Client: A phenylalanine on a strand of my target, the enamine deaminase RidA, stands out at the site where my minibinder sits.

The target sequence is: MRREDIDPRFFGDRLAYNRAVLVEQPRRWLVVAGHEARDDEGGIAAVDDVRGQLRLTFRRLAETLDKAGFALSDLVQIRIFTVDIEAVTAHYDAVLDELAAADCRPASLLAEVRALSDPRMLVEIEGLAAQ

The starting binder is: HSPSEREQARIARYRRRIENYFIVVYVQQQGFTPESERRFDALVERIRRRAQGIRLADRARRLFLQVRDFARALRRARTPAEVDAVLAEYERLL

Predicted structure:
Amino acid sequence: MRREDIDPRFFGDRLAYNRAVLVEQPRRWLVVAGHEARDDEGGIAAVDDVRGQLRLTFRRLAETLDKAGFALSDLVQIRIFTVDIEAVTAHYDAVLDELAAADCRPASLLAEVRALSDPRMLVEIEGLAAQ
Amino acid sequence: HSPSEREQARIARYRRRIENYFIVVYVQQQGFTPESERRFDALVERIRRRAQGIRLADRARRLFLQVRDFARALRRARTPAEVDAVLAEYERLL
Repeated sequence: MRREDIDPRFFGDRLAYNRAVLVEQPRRWLVVAGHEARDDEGGIAAVDDVRGQLRLTFRRLAETLDKAGFALSDLVQIRIFTVDIEAVTAHYDAVLDELAAADCRPASLLAEVRALSDPRMLVEIEGLAAQ
Repeated sequence: HSPSEREQARIARYRRRIENYFIVVYVQQQGFTPESERRFDALVERIRRRAQGIRLADRARRLFLQVRDFARALRRARTPAEVDAVLAEYERLL
């Protein structure tokens, strides 16, 4: 597979996201459903803690990717949905830290929605990976 | 933490929030020209210098609220002309 990051957007030294990711001749795709900050018992963890929910959501994404033989660095796209865009914006360094730690450089979307499937969810992240 | 340490921790949190707002609004705005992008960068640097001089958390909070208002206005701007108008307004206010 060939991958080309198109129009990367930096703020200072920090890569925020790519405007596009070109994928040529992928061997396989992984379509990743929305993930949220669930504990091992299925409940929403880190209630009212947007940074905690962001960190746990990325951990849950990484676990799903690992089950399929993928890593966060294989993500070519993510979409971040939130019921509180001001809270996510105020803590956006948490998103960038997770991406940087994983060498994850996706195309991305941050959008505010009226509701997520559980009222305790502050964020939900879906993605697309390629190898 | 001592009272001075708690005050400094609050100031640091507001500075981090300010930076986060710059990141998100900059990367989402599509109406920058090269010139307006340079103006945005200059305004960001001016705000950073002002934030570094703040010694009271209430003043850091007030600066953050101005940056949030700036970011909200810039997010609503749809054209290069609207971006220029927002920059002109906040170059005066900040």

Consultant: That is target Phe11. The binder's first helix lies across it and the target's helical stretch from Glu86 to Leu96. All structures and binding effects here are computed predictions, not measurements. Each mutant carries swaps in the parent sequence, meaning the best binder so far.

Client: Binder Val27, in the first helix, touches target Ala16 and Tyr17, with a backbone hydrogen bond to the latter. Phe40, in the second, grazes target Phe11. Is the p.Val27Glu plus p.Phe40Gln mutant a weaker or stronger partner?

Consultant: Far weaker, it is predicted, so the parent stays. No reliable bound arrangement emerges. Burying a charge at position 27 may be costly, but either swap could be responsible.

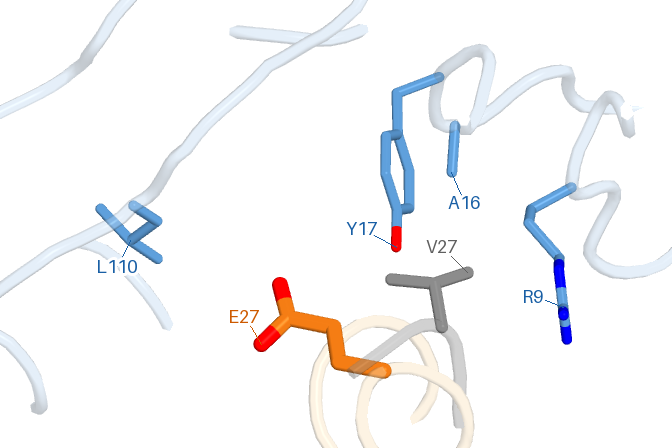
Binder p.Val27Glu overlaid on the parent's pose, with the old side chain gray, the new one orange, and target Arg9, Ala16, Tyr17 and Leu110 blue. Each close-up shows one of several predicted models, with close polar atoms joined by dashes; the text counts only contacts that most of the models share.

Client: First-helix Phe22 rests against target Phe11. Tell me whether p.Phe22Ile gains or loses affinity.

Consultant: It gains a great deal of predicted affinity and becomes the parent sequence. Ile22 still meets target Phe11, as binder Glu19 now does. Binder Ile23 reaches target Ala16, and binder Tyr26 trades its Phe11 contact for a backbone hydrogen bond to target Tyr17. A smaller, branched side chain probably lets the helix settle better.

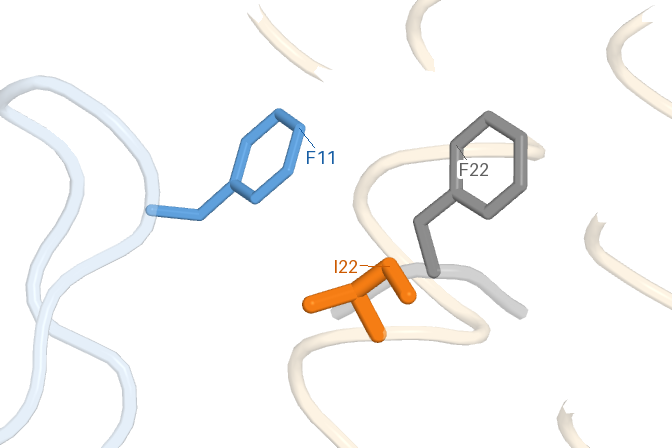
Binder p.Phe22Ile beside target Phe11.

Client: Arg17, on the same helix, has no steady target contact. How does p.Arg17Leu affect the thermodynamic favourability of binding?

Consultant: It goes up in the prediction, and the swap is carried forward. Leu17 lies against target Ala90, which binder Tyr21 releases. Leucine plausibly makes a good nonpolar cover for that methyl group.

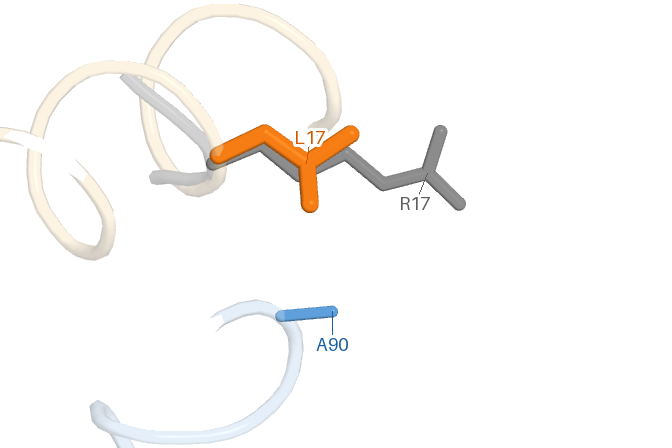
Binder p.Arg17Leu beside target Ala90.

Client: Second-helix Glu37 forms salt bridges with target Arg9 and Arg19 but sits near the like charge of target Asp7. Is p.Glu37Leu likely to harm binding?

Consultant: No, it is predicted to be neutral, and it is not kept. Leu37 leans on target Arg9 and binder Gln28 reaches target Leu110, while binder Asp41 also loses its bridge to Arg9. New packing and less repulsion may offset the lost bridges.

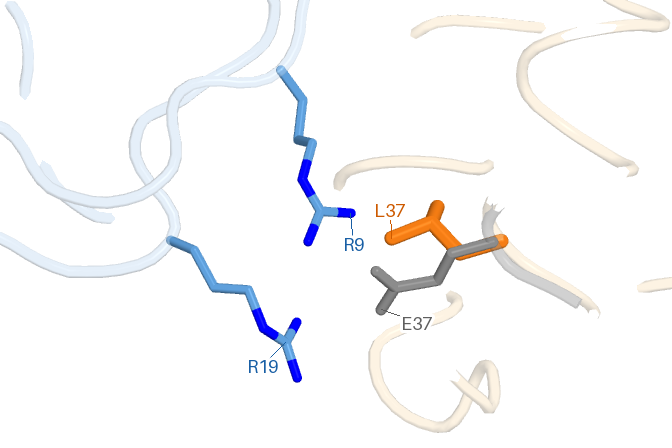
Binder p.Glu37Leu with target Arg9 and Arg19.

Client: In the first helix, Ile23 touches target Phe11, Arg14, Ala16, Tyr92 and Leu96, and Val24 touches target Thr89, Tyr92 and Leu110. Does p.Ile23Tyr with p.Val24Leu make a weaker or stronger partner?

Consultant: A far weaker one, as modelled, so both are dropped. The binder has no convincing placement. Two enlarged side chains probably crowd a snug surface, though this pair cannot apportion the blame.

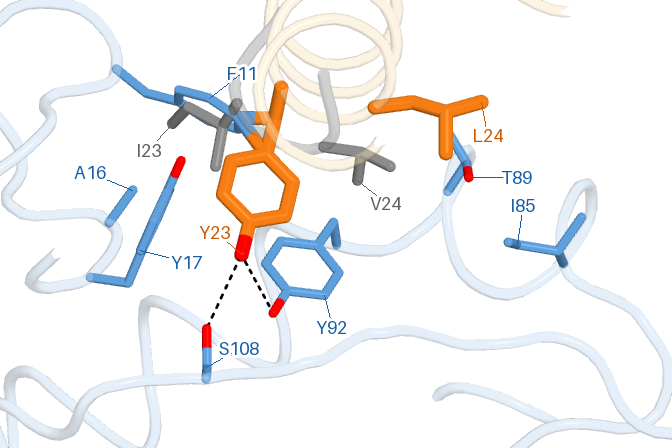
Binder p.Ile23Tyr and p.Val24Leu among target Phe11, Ala16, Thr89 and Tyr92.

Client: Third-helix Ala71 makes no lasting target contact. Does p.Ala71Val gain or lose affinity?

Consultant: Neither; predicted affinity is about unchanged, and alanine stays. Valine also remains clear of the target, which may be why. Binder Tyr21 picks up target Ala90, and binder Gln28 target Ile85 and Leu110, without evident benefit.

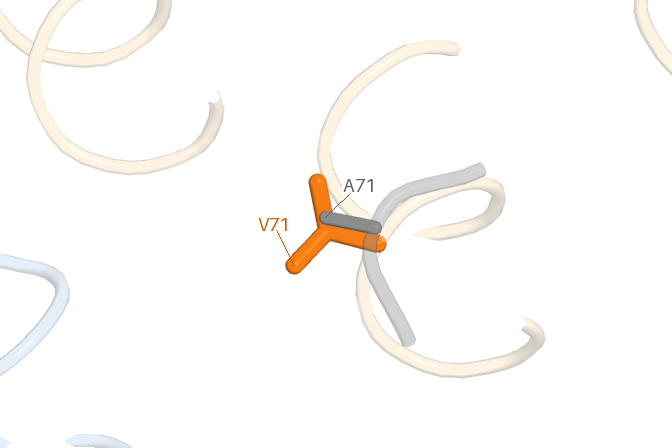
Binder p.Ala71Val, with no target residue near enough to draw.

Client: First-helix Asn20 hydrogen-bonds to the backbone of target Ala90 and Asp93 and to the Asp93 side chain, while nestling against target Tyr92. How does p.Asn20His affect the favourability of binding?

Consultant: It goes down sharply in the prediction, so asparagine stays. No dependable complex forms. A bulkier ring probably cannot reproduce the small amide's hydrogen-bond geometry.

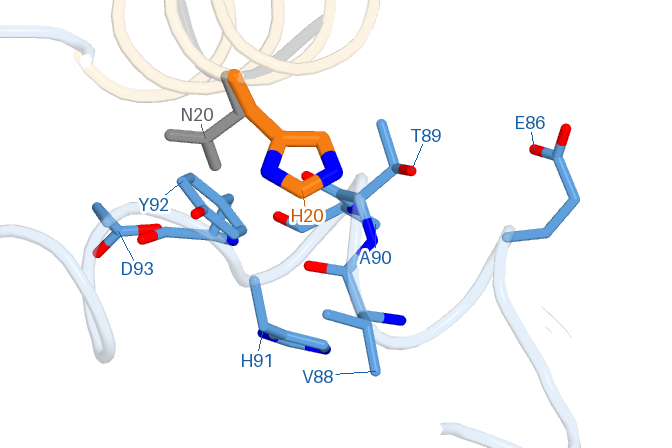
Binder p.Asn20His overlaid on the parent's pose, near target Ala90, His91, Tyr92 and Asp93.

Client: First-helix Glu19 touches target Phe11 and Arg14, and third-helix Arg72 forms a salt bridge with target Glu86. Is p.Glu19Asp with p.Arg72Lys likely to be harmful?

Consultant: Yes, harm is expected, and neither is kept. Lys72 preserves the bridge, while Asp19 reaches only Phe11. Binder Ile23 loses target Arg14, and binder Tyr26 its packing against target Ala16 and Tyr17, despite gains nearby. Both charges are conserved, so shorter reach may matter, at either position.

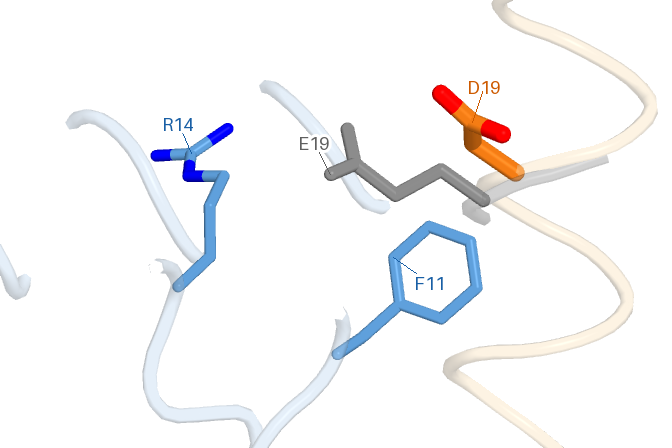
Binder p.Glu19Asp with target Phe11 and Arg14.

Client: Binder Val27 now sits against target Tyr17, Tyr92, Ser108 and Leu109. Is the p.Val27Ala mutant a weaker or stronger partner?

Consultant: Weaker, the prediction suggests, so valine stays. Alanine only brushes target Tyr17 and Ser108, and binder Glu19 and Ile23 slip off target Arg14. A lone methyl group likely underfills this largely nonpolar pocket.

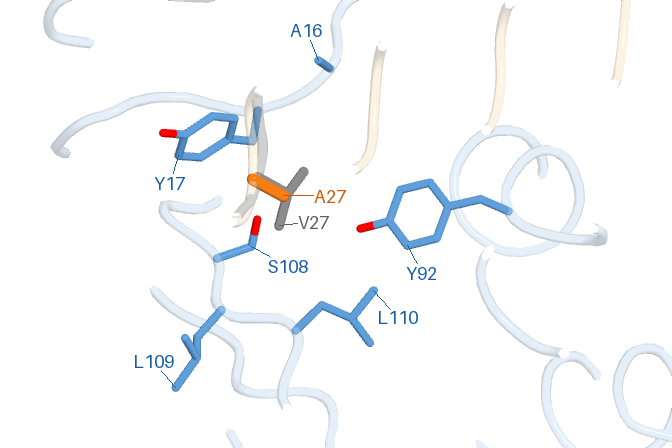
Binder p.Val27Ala among target Tyr17, Tyr92, Ser108 and Leu109.

Client: Binder Ile22 contacts target Phe11. Tell me whether p.Ile22Val gains or loses affinity.

Consultant: Neither; computed affinity is much the same, and isoleucine remains. Valine keeps the contact, suggesting that either compact, branched side chain suits this aromatic ring.

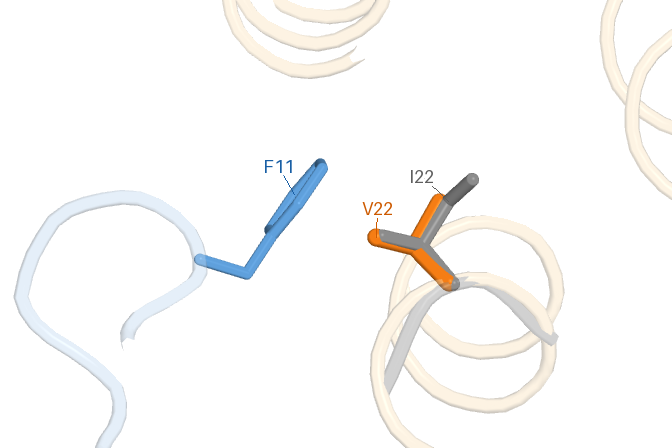
Binder p.Ile22Val beside target Phe11.

Client: Binder Val24 fits against target Thr89, Tyr92 and Leu110. How is the favourability of binding affected by p.Val24Leu alone?

Consultant: It is predicted to fall steeply, and the parent stands. No trustworthy pose remains, so this swap does severe damage even without p.Ile23Tyr. The space seems too tight for leucine's longer shape.

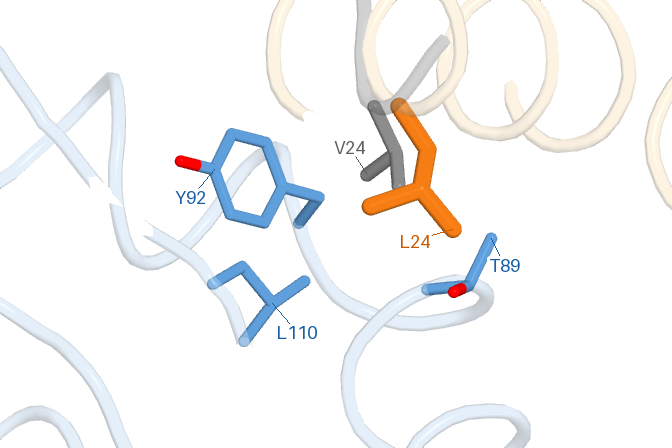
Binder p.Val24Leu among target Thr89, Tyr92 and Leu110.

Client: Second-helix Val44 and Arg48 both touch target Phe11. Is p.Val44Ala with p.Arg48His likely to harm binding?

Consultant: No, a benefit is predicted, and both join the parent sequence. Each keeps the Phe11 contact, and His48 adds target Gly12. Binder Ile18 now reaches Phe11 too, and binder Tyr21 settles against target Glu86 and Ala90. Smaller side chains may fit more closely around the ring, but neither swap can take sole credit.

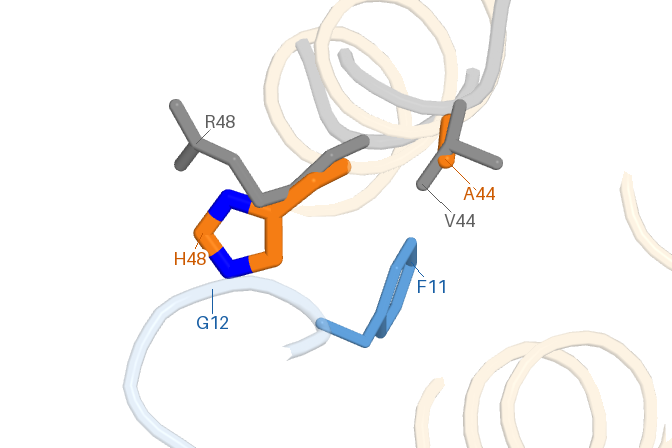
Binder p.Val44Ala and p.Arg48His with target Phe11 and Gly12.

Client: Binder Glu19 touches target Phe11 and now forms a salt bridge with target Arg14. Is the p.Glu19Leu mutant weaker or stronger?

Consultant: Apparently neither, as modelled, so glutamate stays. Leu19 holds Phe11 but gives up Arg14, while binder Gln29 gains a hydrogen bond to target Arg19. The bridge looks dispensable, perhaps because water competes for those charges.

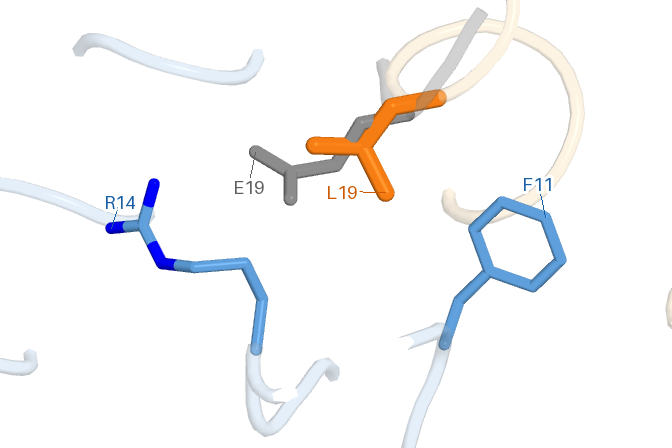
Binder p.Glu19Leu with target Phe11 and Arg14.

Client: Binder His48 lies against target Phe11 and Gly12. Does p.His48Asn gain or lose affinity?

Consultant: Neither; expected affinity holds roughly level, and histidine is retained. Asparagine touches only Phe11, so the Gly12 contact seems to add little.

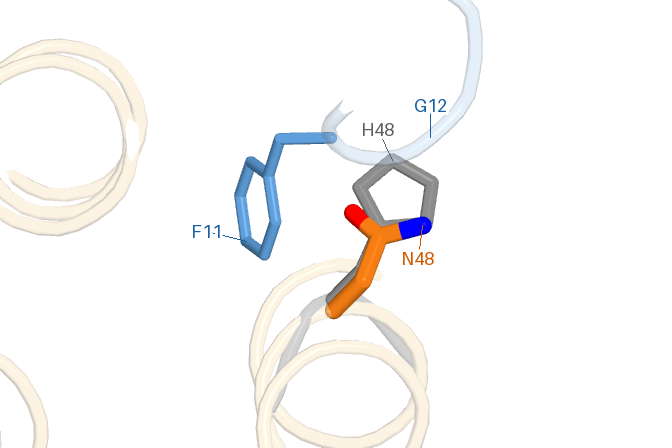
Binder p.His48Asn with target Phe11 and Gly12.

Client: Binder Ile22 meets target Phe11, and binder Val27 meets target Tyr17, Tyr92 and Ser108. How does p.Ile22Phe with p.Val27Glu affect the favourability of binding?

Consultant: It drops greatly in the prediction, and both are set aside. Phe22 still touches Phe11, while Glu27 keeps Tyr17 and hydrogen-bonds to Ser108 but loses Tyr92. Undoing the helpful swap at position 22 and putting a charge in a nonpolar pocket may both contribute.

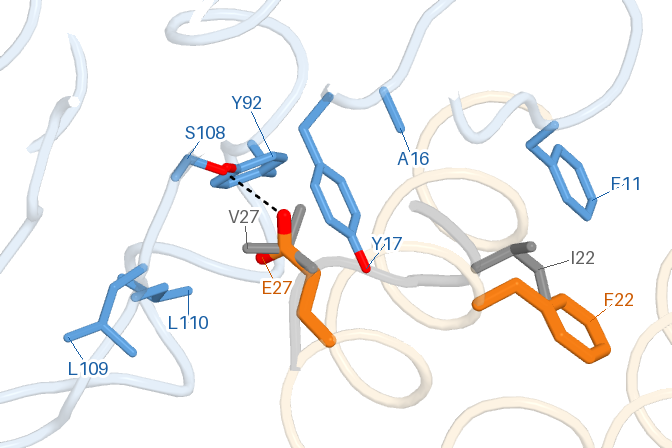
Binder p.Ile22Phe and p.Val27Glu among target Phe11, Tyr17, Tyr92 and Ser108.

Client: Gln29, in a binder loop, only skims target Arg19. Is p.Gln29Asn likely to be harmful?

Consultant: No, it is modelled as neutral, and the parent is unchanged. The shorter amide finds no steady partner, but there is probably little to lose here.

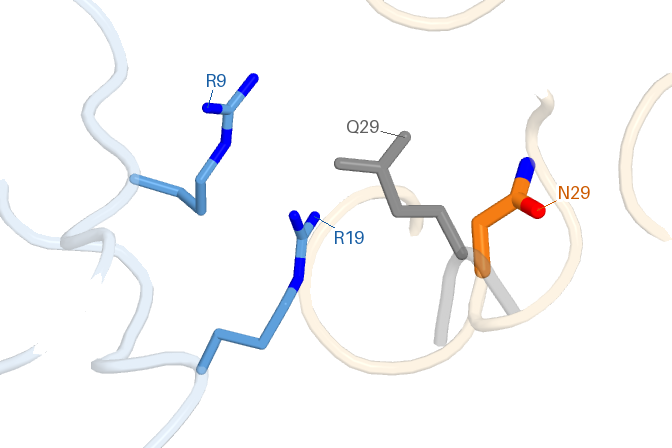
Binder p.Gln29Asn with target Arg9 and Arg19.

Client: First-helix Arg16 rests on target Asp93 and forms a salt bridge with it. Is the p.Arg16Met mutant a weaker or stronger partner?

Consultant: Neither, by prediction, so arginine stays. Methionine still lies against Asp93, and binder Glu37 adds contact with target Arg9. A long, flexible side chain appears to serve without the charge.

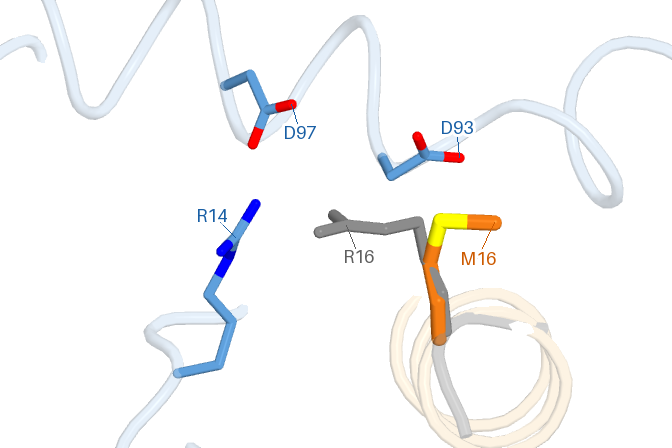
Binder p.Arg16Met with target Arg14, Asp93 and Asp97.

Client: Binder Asn20 still holds its hydrogen bonds to target Ala90 and Asp93. Tell me whether p.Asn20Arg gains or loses affinity.

Consultant: It loses a great deal of predicted affinity and is discarded. Arginine keeps the Ala90 bond and forms a salt bridge with Asp93, but loses the bond to that residue's backbone and approaches the like charge of target Arg51. As with histidine, a larger side chain seems to spoil a precise fit, here with added repulsion.

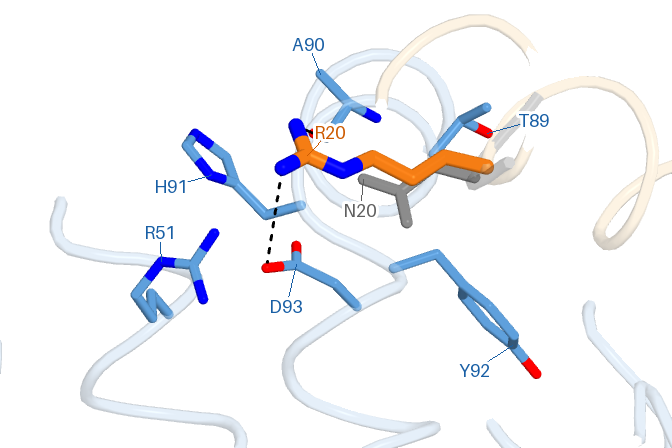
Binder p.Asn20Arg among target Arg51, Ala90, Tyr92 and Asp93.

Client: Binder Arg16 pairs with target Asp93, and second-helix Asp41 with target Arg9. How does p.Arg16Tyr with p.Asp41Ala affect the favourability of binding?

Consultant: It is computed to go down a long way, so neither is adopted. Both new residues lack steady target contact, and binder Ile18, Tyr26 and His48 lose target Phe11, Ala16 and Gly12, respectively. Each salt bridge also disappears in a neutral mutant, so the cause may be their joint loss or a poor fit of the new side chains.

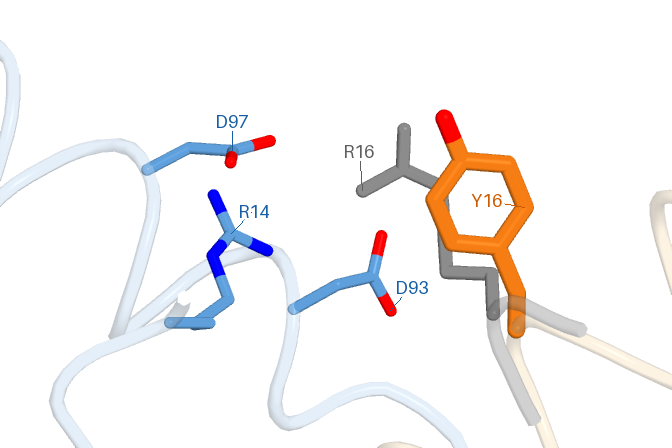
Binder p.Arg16Tyr with target Arg14, Asp93 and Asp97.

Client: Which design comes out best overall?

Consultant: The one carrying p.Arg17Leu, p.Phe22Ile, p.Val44Ala and p.Arg48His. It is predicted to bind far better than the start, with a confidently modelled interface.

Its sequence is: HSPSEREQARIARYRRLIENYIIVVYVQQQGFTPESERRFDALAERIHRRAQGIRLADRARRLFLQVRDFARALRRARTPAEVDAVLAEYERLL

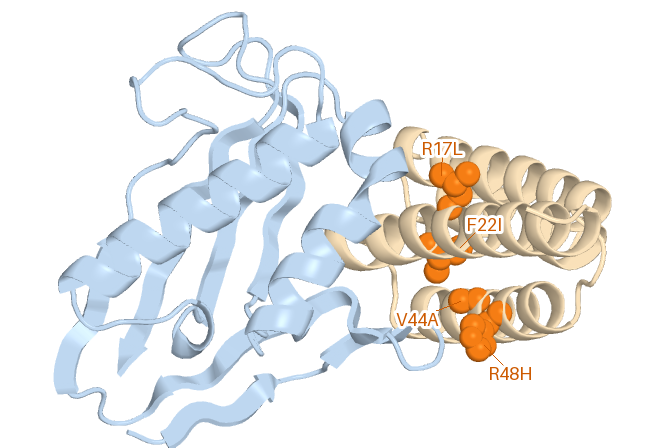
The whole final complex, with the target pale blue, the binder pale orange and side chains that differ from the start as orange spheres.

Client: What does this target want from a binder?

Consultant: The predictions favour a closely fitted first helix. Its most sensitive positions call for asparagine at 20, bonding to target Ala90 and Asp93; valine at 24, against target Thr89, Tyr92 and Leu110; and valine at 27, beside target Tyr17 and Tyr92. Binder Ile23 spans target Phe11 and Tyr92, though no mutant tests it alone, and leucine at 17 helps, apparently by covering target Ala90.

Around target Phe11, they favour isoleucine or valine at binder position 22, and alanine at 44 together with histidine or asparagine at 48. Salt bridges from binder positions 16, 19 and 37 each appear replaceable by nonpolar contact.

They argue against larger residues at binder positions 20 and 24, phenylalanine at 22, and alanine or probably a charge at 27. They also disfavour shortening 19 and 72 together, or giving up the contacts at 16 and 41 at once.